# Substitutions in a minibinder against holo-[acyl-carrier-protein] synthase

The target was holo-[acyl-carrier-protein] synthase from a Verrucomicrobiales bacterium.

Target sequence: MIVGTGLDIIDVERVRAIHQRWGDRFLSRFLGDAEKAYFCAAADPAPGIAARFAAKEAVSKALGTGIGGRVGWHDIEIANEPSGRPNVTLQAGALEVLQELGGRQVLISLSHSQGQAAAMAVIEG

Starting binder sequence: SMKELLKKIIKEVKKLSQEEFEGLLDKIKGEALNNMDGDAALEVFEELEKVIEEAKKNNFSPEVIEKSRKKLNKFFSKVLKREIKKDKKKQ

Here is the predicted structure of the unmutated complex.
Amino acid sequence: MIVGTGLDIIDVERVRAIHQRWGDRFLSRFLGDAEKAYFCAAADPAPGIAARFAAKEAVSKALGTGIGGRVGWHDIEIANEPSGRPNVTLQAGALEVLQELGGRQVLISLSHSQGQAAAMAVIEG
Amino acid sequence: SMKELLKKIIKEVKKLSQEEFEGLLDKIKGEALNNMDGDAALEVFEELEKVIEEAKKNNFSPEVIEKSRKKLNKFFSKVLKREIKKDKKKQ
Repeated sequence: MIVGTGLDIIDVERVRAIHQRWGDRFLSRFLGDAEKAYFCAAADPAPGIAARFAAKEAVSKALGTGIGGRVGWHDIEIANEPSGRPNVTLQAGALEVLQELGGRQVLISLSHSQGQAAAMAVIEG
Repeated sequence: SMKELLKKIIKEVKKLSQEEFEGLLDKIKGEALNNMDGDAALEVFEELEKVIEEAKKNNFSPEVIEKSRKKLNKFFSKVLKREIKKDKKKQ
């Protein structure tokens, strides 16, 4: 049933500082165009950006690989349903690893509080 | 300093073979990952982007340029994860 889990917690202010310094170059390294567009109208995008960073880390941990080898940042796409519920789509190396694990889908939960963003990932097989 | 070295490399990139260029970038990335704090390593990333752009202007093959950019992106990912996970303000 569950074939993998991952958790990640990060400091929103660290993410804010890097985003302020590097702008789109930072976002483009781990977010696709659709993901970046989600933050276009946000008054303060840093918590949401941090949550997505944490989510991609958590997913990569649930896959058992981490980010950098077989699984890249862009292999993992996070979108929001109209309800606001996040969902995950995997491609390329991340999808291959999911299939090798016998996984059928990845579920995530995101939270942010008091300057920290957290994400949990569960792989259901 | 690494910044002064990188500025010198930018001025002389046209004199490097493509293999020498690749080897030099790998050495610099390794040095930054092993021996520099996060802020210094981020500055190395920025300078390495400039070095790759200069190589492109000096007609290095698209294959070498793309390979170098992929490696630079991997280096950036390692620096970024280290920097974001480093919670020294809270500790």

All structures and effects on binding described here were inferred by computation, and none was measured.

## L42S and E43I

In helix 3 of the binder, L42 lay against target W22, and E43 grazed target R21. The binder was changed by L42S and E43I. What followed for predicted binding was no net effect, and the starting design remained the running best.

S42 still met W22 and added a hydrogen bond to target R25, while I43 found no lasting partner. The new polar contact may have offset the smaller nonpolar surface.

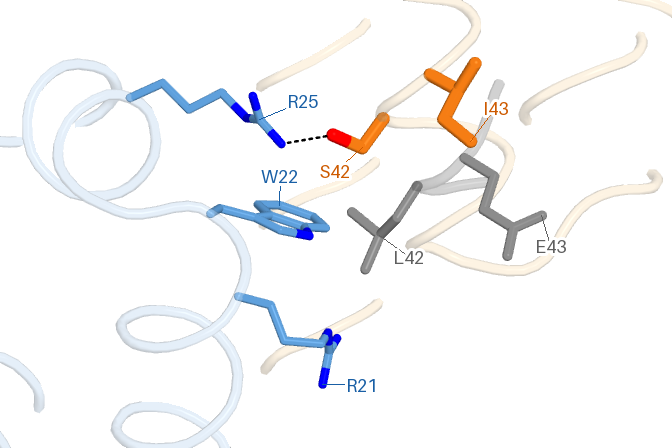
L42S and E43I near target R21, W22 and R25, with old side chains in gray, new ones in orange and target residues in blue. The close-ups each come from a single predicted structure, whose polar contacts are dashed; only those that persist from model to model count as bonds in the text.

## N73L, E83Q and K85E

In binder helix 4, N73 hydrogen-bonded to target R29, E83 made a backbone hydrogen bond with target R14, and K85 formed a salt bridge with target D8 while lying near target K61. Assessed with N73L, E83Q and K85E, the binder underperformed the running best in prediction, and the mutant was dropped.

It could not be placed reliably on the target. Leucine lacks asparagine's hydrogen-bonding group, and E85 might have been repelled by D8, but neither explanation was tested alone.

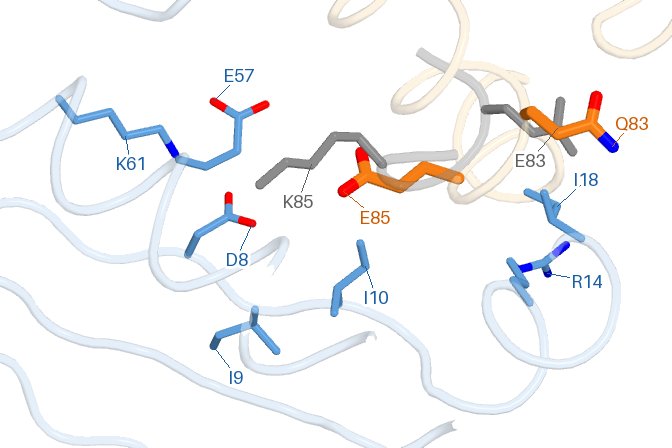
K85E and E83Q near target D8, R14, E57 and K61.

## E49D and I84V

Binder E49, in helix 3, formed salt bridges with target R25 and R29. I84, in helix 4, nestled among target I10, V15, I18 and F53. With E49D and I84V present, the binder's grip was predicted to hold, so the running best stood.

The binder shifted position. D49 kept only the bridge to R29, and V84 lost steady contact. Fresh contacts, from binder L42 to target I18 and binder K70 to target G69, may have compensated.

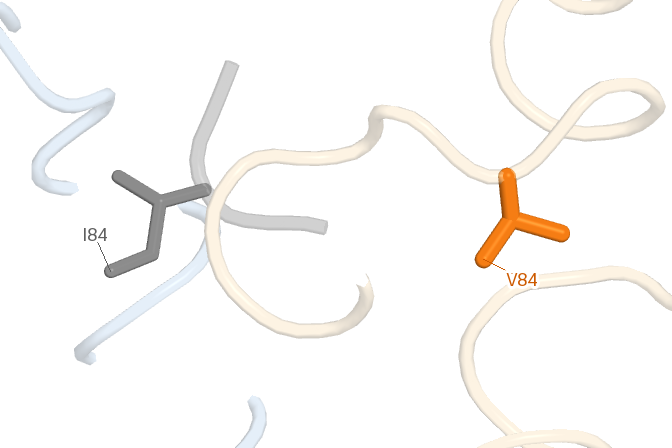
I84V, with the old binder laid onto the new pose and no target residue near enough to draw.

## E49R and K86Q

Binder E49 paired with target R25 and R29, while K86, in the loop after helix 4, only brushed target R14. The substitutions were E49R and K86Q. The predicted result was enhanced binding, and this mutant became the running best.

Q86 made a backbone hydrogen bond with R14, whereas R49 had no stable partner. Removing a positive charge near R14 may have helped, but the contacts did not explain why losing the salt bridges was tolerated.

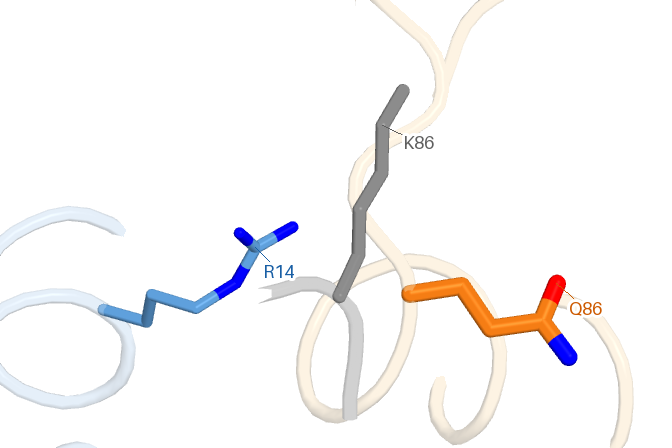
K86Q beside target R14.

## S77T

Binder S77, in helix 4, hydrogen-bonded to target W73. Assessed with S77T alone, the binder outperformed the running best in the model and replaced it.

T77 kept the hydrogen bond and rested against the tryptophan. Threonine adds a methyl group while retaining the hydroxyl, which probably gave a closer fit. Elsewhere, binder E43 and E83 gained salt bridges to target R25 and R21, respectively, although binder R49 approached the like charge of target R29.

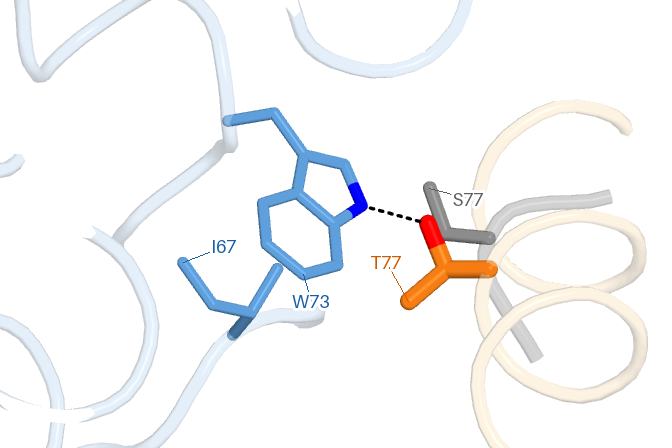
S77T beside target I67 and W73.

## D39W, F45L, F76M and K85R

In binder helix 3, D39 paired with target R21 and hydrogen-bonded to target W22, and F45 lay against target R29. In helix 4, F76 contacted W22 and R29, and K85 bridged to target D8. Once D39W, F45L, F76M and K85R were present, the hold was predicted to loosen sharply, and the mutant was discarded.

No dependable binding arrangement emerged. Losing the acidic anchor and the aromatic rings beside R29 could each have contributed.

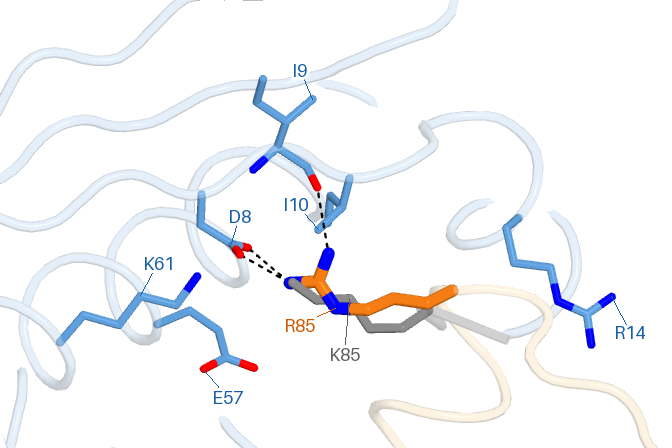
K85R near target D8, I10, E57 and K61.

## K3I, K74D, T77S and Q86K

Binder K3, in helix 1, had no regular target contact. K74 lay on target G68, T77 bonded to target W73, and Q86 lightly touched target R14. The binder was changed by K3I, K74D, T77S and Q86K. A large predicted impairment followed, and none was kept.

I3 remained uninvolved, D74 only skimmed target G68 and G69, and S77 and K86 had much the same contacts as their predecessors. The salt bridges of binder E43 and E83 disappeared. Undoing S77T was a likely contributor, given its benefit alone.

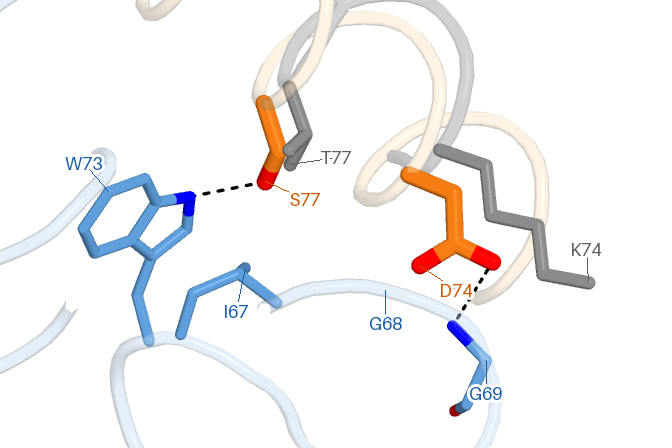
T77S and K74D near target I67, G68, G69 and W73.

## D39E, T77E, E83Q and K85E

Binder D39 and E83 both paired with target R21, T77 bonded to target W73, and K85 bridged to target D8. Assessed with D39E, T77E, E83Q and K85E, the binder fell far below the running best in prediction and was set aside.

The model gave no trustworthy placement. E83Q and K85E had also appeared together in an earlier unplaced mutant, casting suspicion on that pair, though a charged glutamate against W73 was another plausible cause.

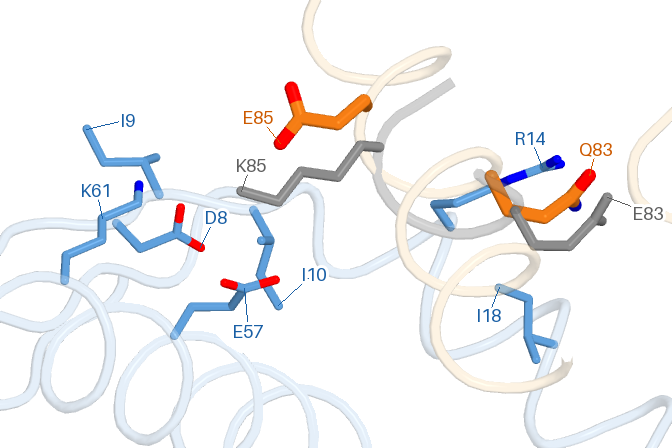
E83Q and K85E near target D8, R14, I18 and K61.

## L42F and V79M

Binder L42 rested on target W22 and R25, and V79, in helix 4, grazed W22. With L42F and V79M present, the hold was predicted to tighten, and both were carried forward.

Each new residue kept the same partners. A phenyl ring offers a broad face to tryptophan and arginine, which may have helped, although the substitutions were not separated. Binder E46 switched its salt bridge from R25 to target R29, and binder F76 moved from W22 to target W73.

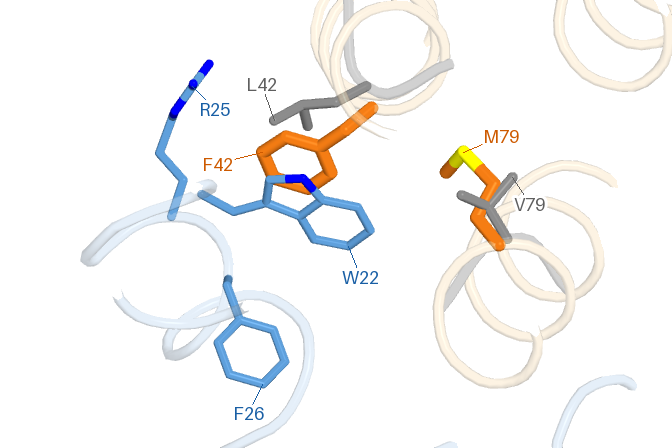
L42F and V79M beside target W22, R25 and F26.

## F76H and K88H

Binder F76 lay against target R29 and W73, while K88, in the terminal loop, made no persistent contact. The substitutions were F76H and K88H. The computed consequence was a severe impairment, leaving the running best unchanged.

H88 stayed free. H76 kept both neighbors and added a hydrogen bond to the R29 backbone, but binder D39, F42 and E43 lost interactions with target W22 or R25. A smaller, more polar ring probably suited this aromatic patch poorly, despite the extra bond.

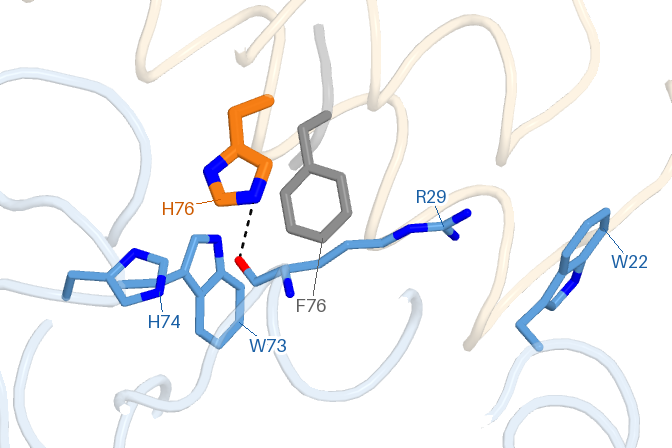
F76H near target W22, R29 and W73.

## T77M

Binder T77 fitted against target I67, G68 and W73, hydrogen-bonding to the last. Assessed with T77M, the binder greatly underperformed the running best in the model, so threonine stayed.

M77 contacted target R29 and W73 without the hydrogen bond. The binder shifted, and its D39, F42 and E43 lost interactions. Together with the serine comparison, this suggested a site needing a compact, hydroxyl-bearing side chain.

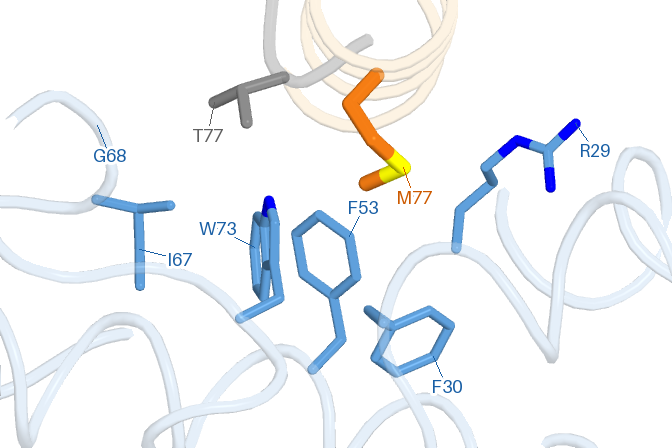
T77M near target R29, I67, G68 and W73.

## K70Q, N73T and L80A

Along binder helix 4, K70 brushed target G68, N73 no longer had a steady partner, and L80 lay among target F26, F53 and W73. Given K70Q, N73T and L80A, the hold was expected to tighten, and this mutant became the running best.

Q70 hydrogen-bonded to the backbone of target G69, T73 settled on G68, and A80 retained only F53. Binder F76 now reached F26, and binder K81 reached target F53 and E57. A smaller residue at 80 may have let the helix seat differently, or the new loop contacts may have outweighed its lost packing.

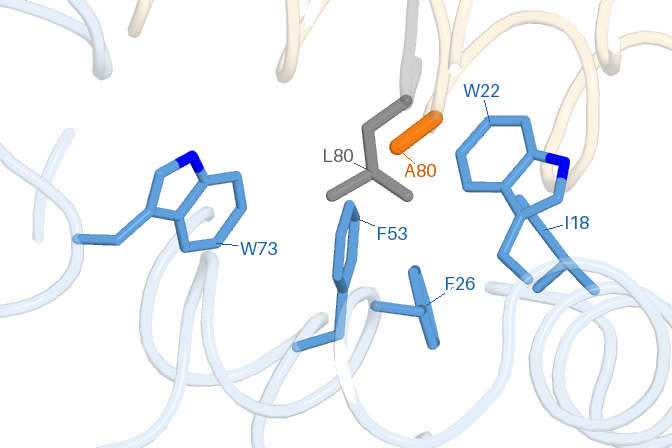
L80A near target F26, F53 and W73.

## F45D and E46K

Binder F45 lay against target R29, while E46 paired with that arginine and touched target R25. The binder was changed by F45D and E46K. What followed was a large loss of predicted binding, and both were rejected.

D45 kept contact with R29 and formed a salt bridge, but K46 lost its partners. The new bridge apparently could not offset removing the ring and placing a positive charge beside the arginines.

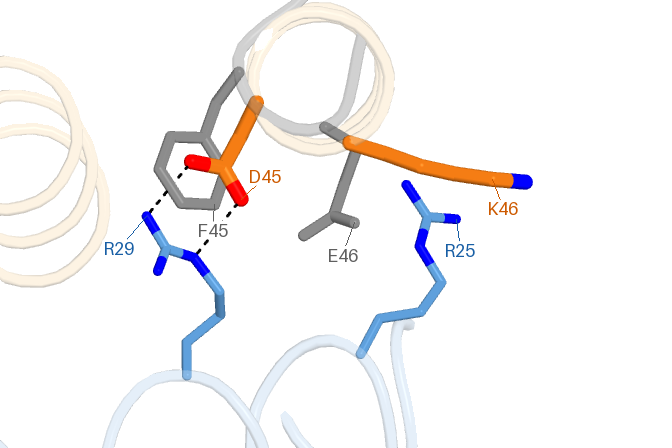
F45D and E46K beside target R25 and R29.

## F45Y

Binder F45 rested on target R29. Assessed with F45Y alone, the binder performed like the running best in prediction, and the substitution was not adopted at this step.

Y45 made the same contact. The ring presumably did the work, with the added hydroxyl making little difference.

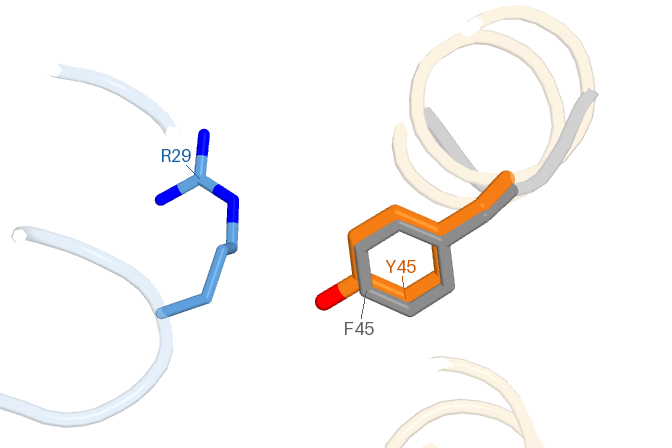
F45Y beside target R29.

## F42I, E43D and E46K

Binder F42 covered target W22 and R25, E43 paired with R25, and E46 paired with target R29. With F42I, E43D and E46K present, the hold was predicted to loosen greatly, and the running best was retained.

The mutant could not be positioned with confidence. E46K again accompanied a large loss, consistent with repulsion from the arginines, although the lost ring and shortened acid could also have mattered.

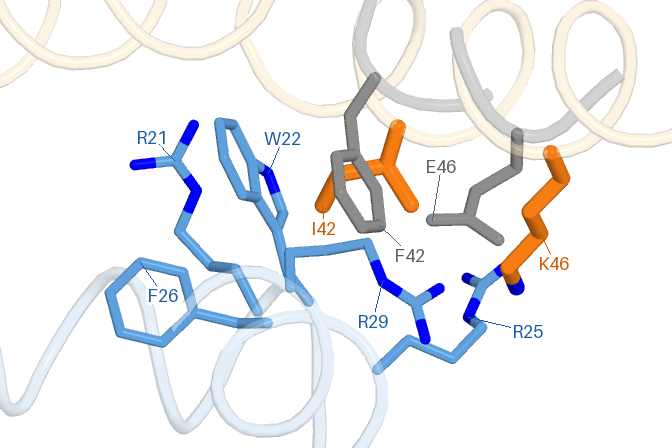
F42I and E46K, with the mutant laid onto the earlier design's pose, near target W22, R25 and R29.

## Q18D, F21L, F45Y and A80V

Binder Q18 and F21, in helix 2, had no sustained target contacts. F45 lay on target R29, and A80 on target F53. The substitutions were Q18D, F21L, F45Y and A80V. Predicted binding was enhanced, and the mutant became the running best.

D18 and L21 stayed out of contact, Y45 kept R29, and V80 reached target F26 as well as F53. Binder I84 traded F53 for target R14. Since F45Y had been neutral alone, valine filling space left by alanine was a plausible explanation, though indirect effects from helix 2 could not be excluded.

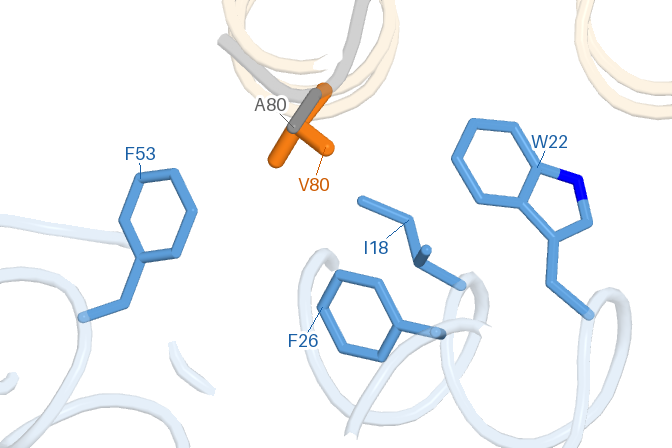
A80V near target I18, W22, F26 and F53.

## V64T and Q70E

In binder helix 4, V64 had no steady target contact, and Q70 rested on target G69. Assessed with V64T and Q70E, the binder roughly matched the running best in prediction, and neither was retained.

T64 remained uninvolved and E70 still lay on G69, suggesting that this contact did not depend on charge.

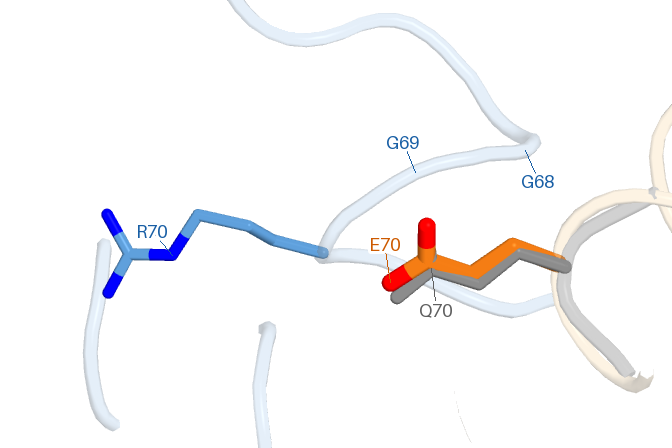
Q70E beside target G68, G69 and R70.

## The final design

The best design overall was the mutant that introduced Q18D, F21L, F45Y and A80V. It also carried L42F, E49R, K70Q, N73T, S77T, V79M and K86Q. Its interface was modelled with confidence, and its predicted binding was far better than that of the starting design.

Final binder sequence: SMKELLKKIIKEVKKLSDEELEGLLDKIKGEALNNMDGDAAFEVYEELRKVIEEAKKNNFSPEVIEKSRQKLTKFFTKMVKREIKQDKKKQ

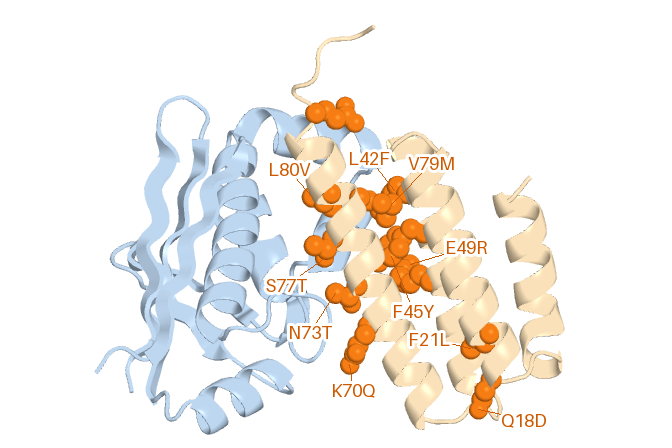
The final complex, with the target in pale blue, the binder in pale orange and side chains that differ from the start as orange spheres.

## What the target wants from a binder

The predictions favored nonpolar packing from binder helix 4 against the target's aromatic patch. Phenylalanine at 76 met target F26, R29, F30 and W73, and valine at 80 met F26 and F53. The clearest preference, supported by single substitutions, was threonine at 77 against W73. Polar binder residues 70, 73 and 74 lined the target's G68–G69 loop, while binder K81 paired with target E57 and binder I84 touched target I10 and R14.

Against the target's arginines, the predictions favored acids and rings. Binder D39 and E83 paired with R21, E43 with R25, E46 with R29 and D87 with R14. Phenylalanine at 42 covered target W22 and R25, and either phenylalanine or tyrosine served at 45. Position 49 did not require an acid.

The predictions argued against methionine at 77 and, less certainly because other substitutions accompanied them, against histidine at 76, lysine at 46, loss of the ring at 45, and E83Q combined with K85E. An added hydrogen bond or salt bridge did not rescue mutants that gave up an aromatic packing residue and lost neighboring contacts.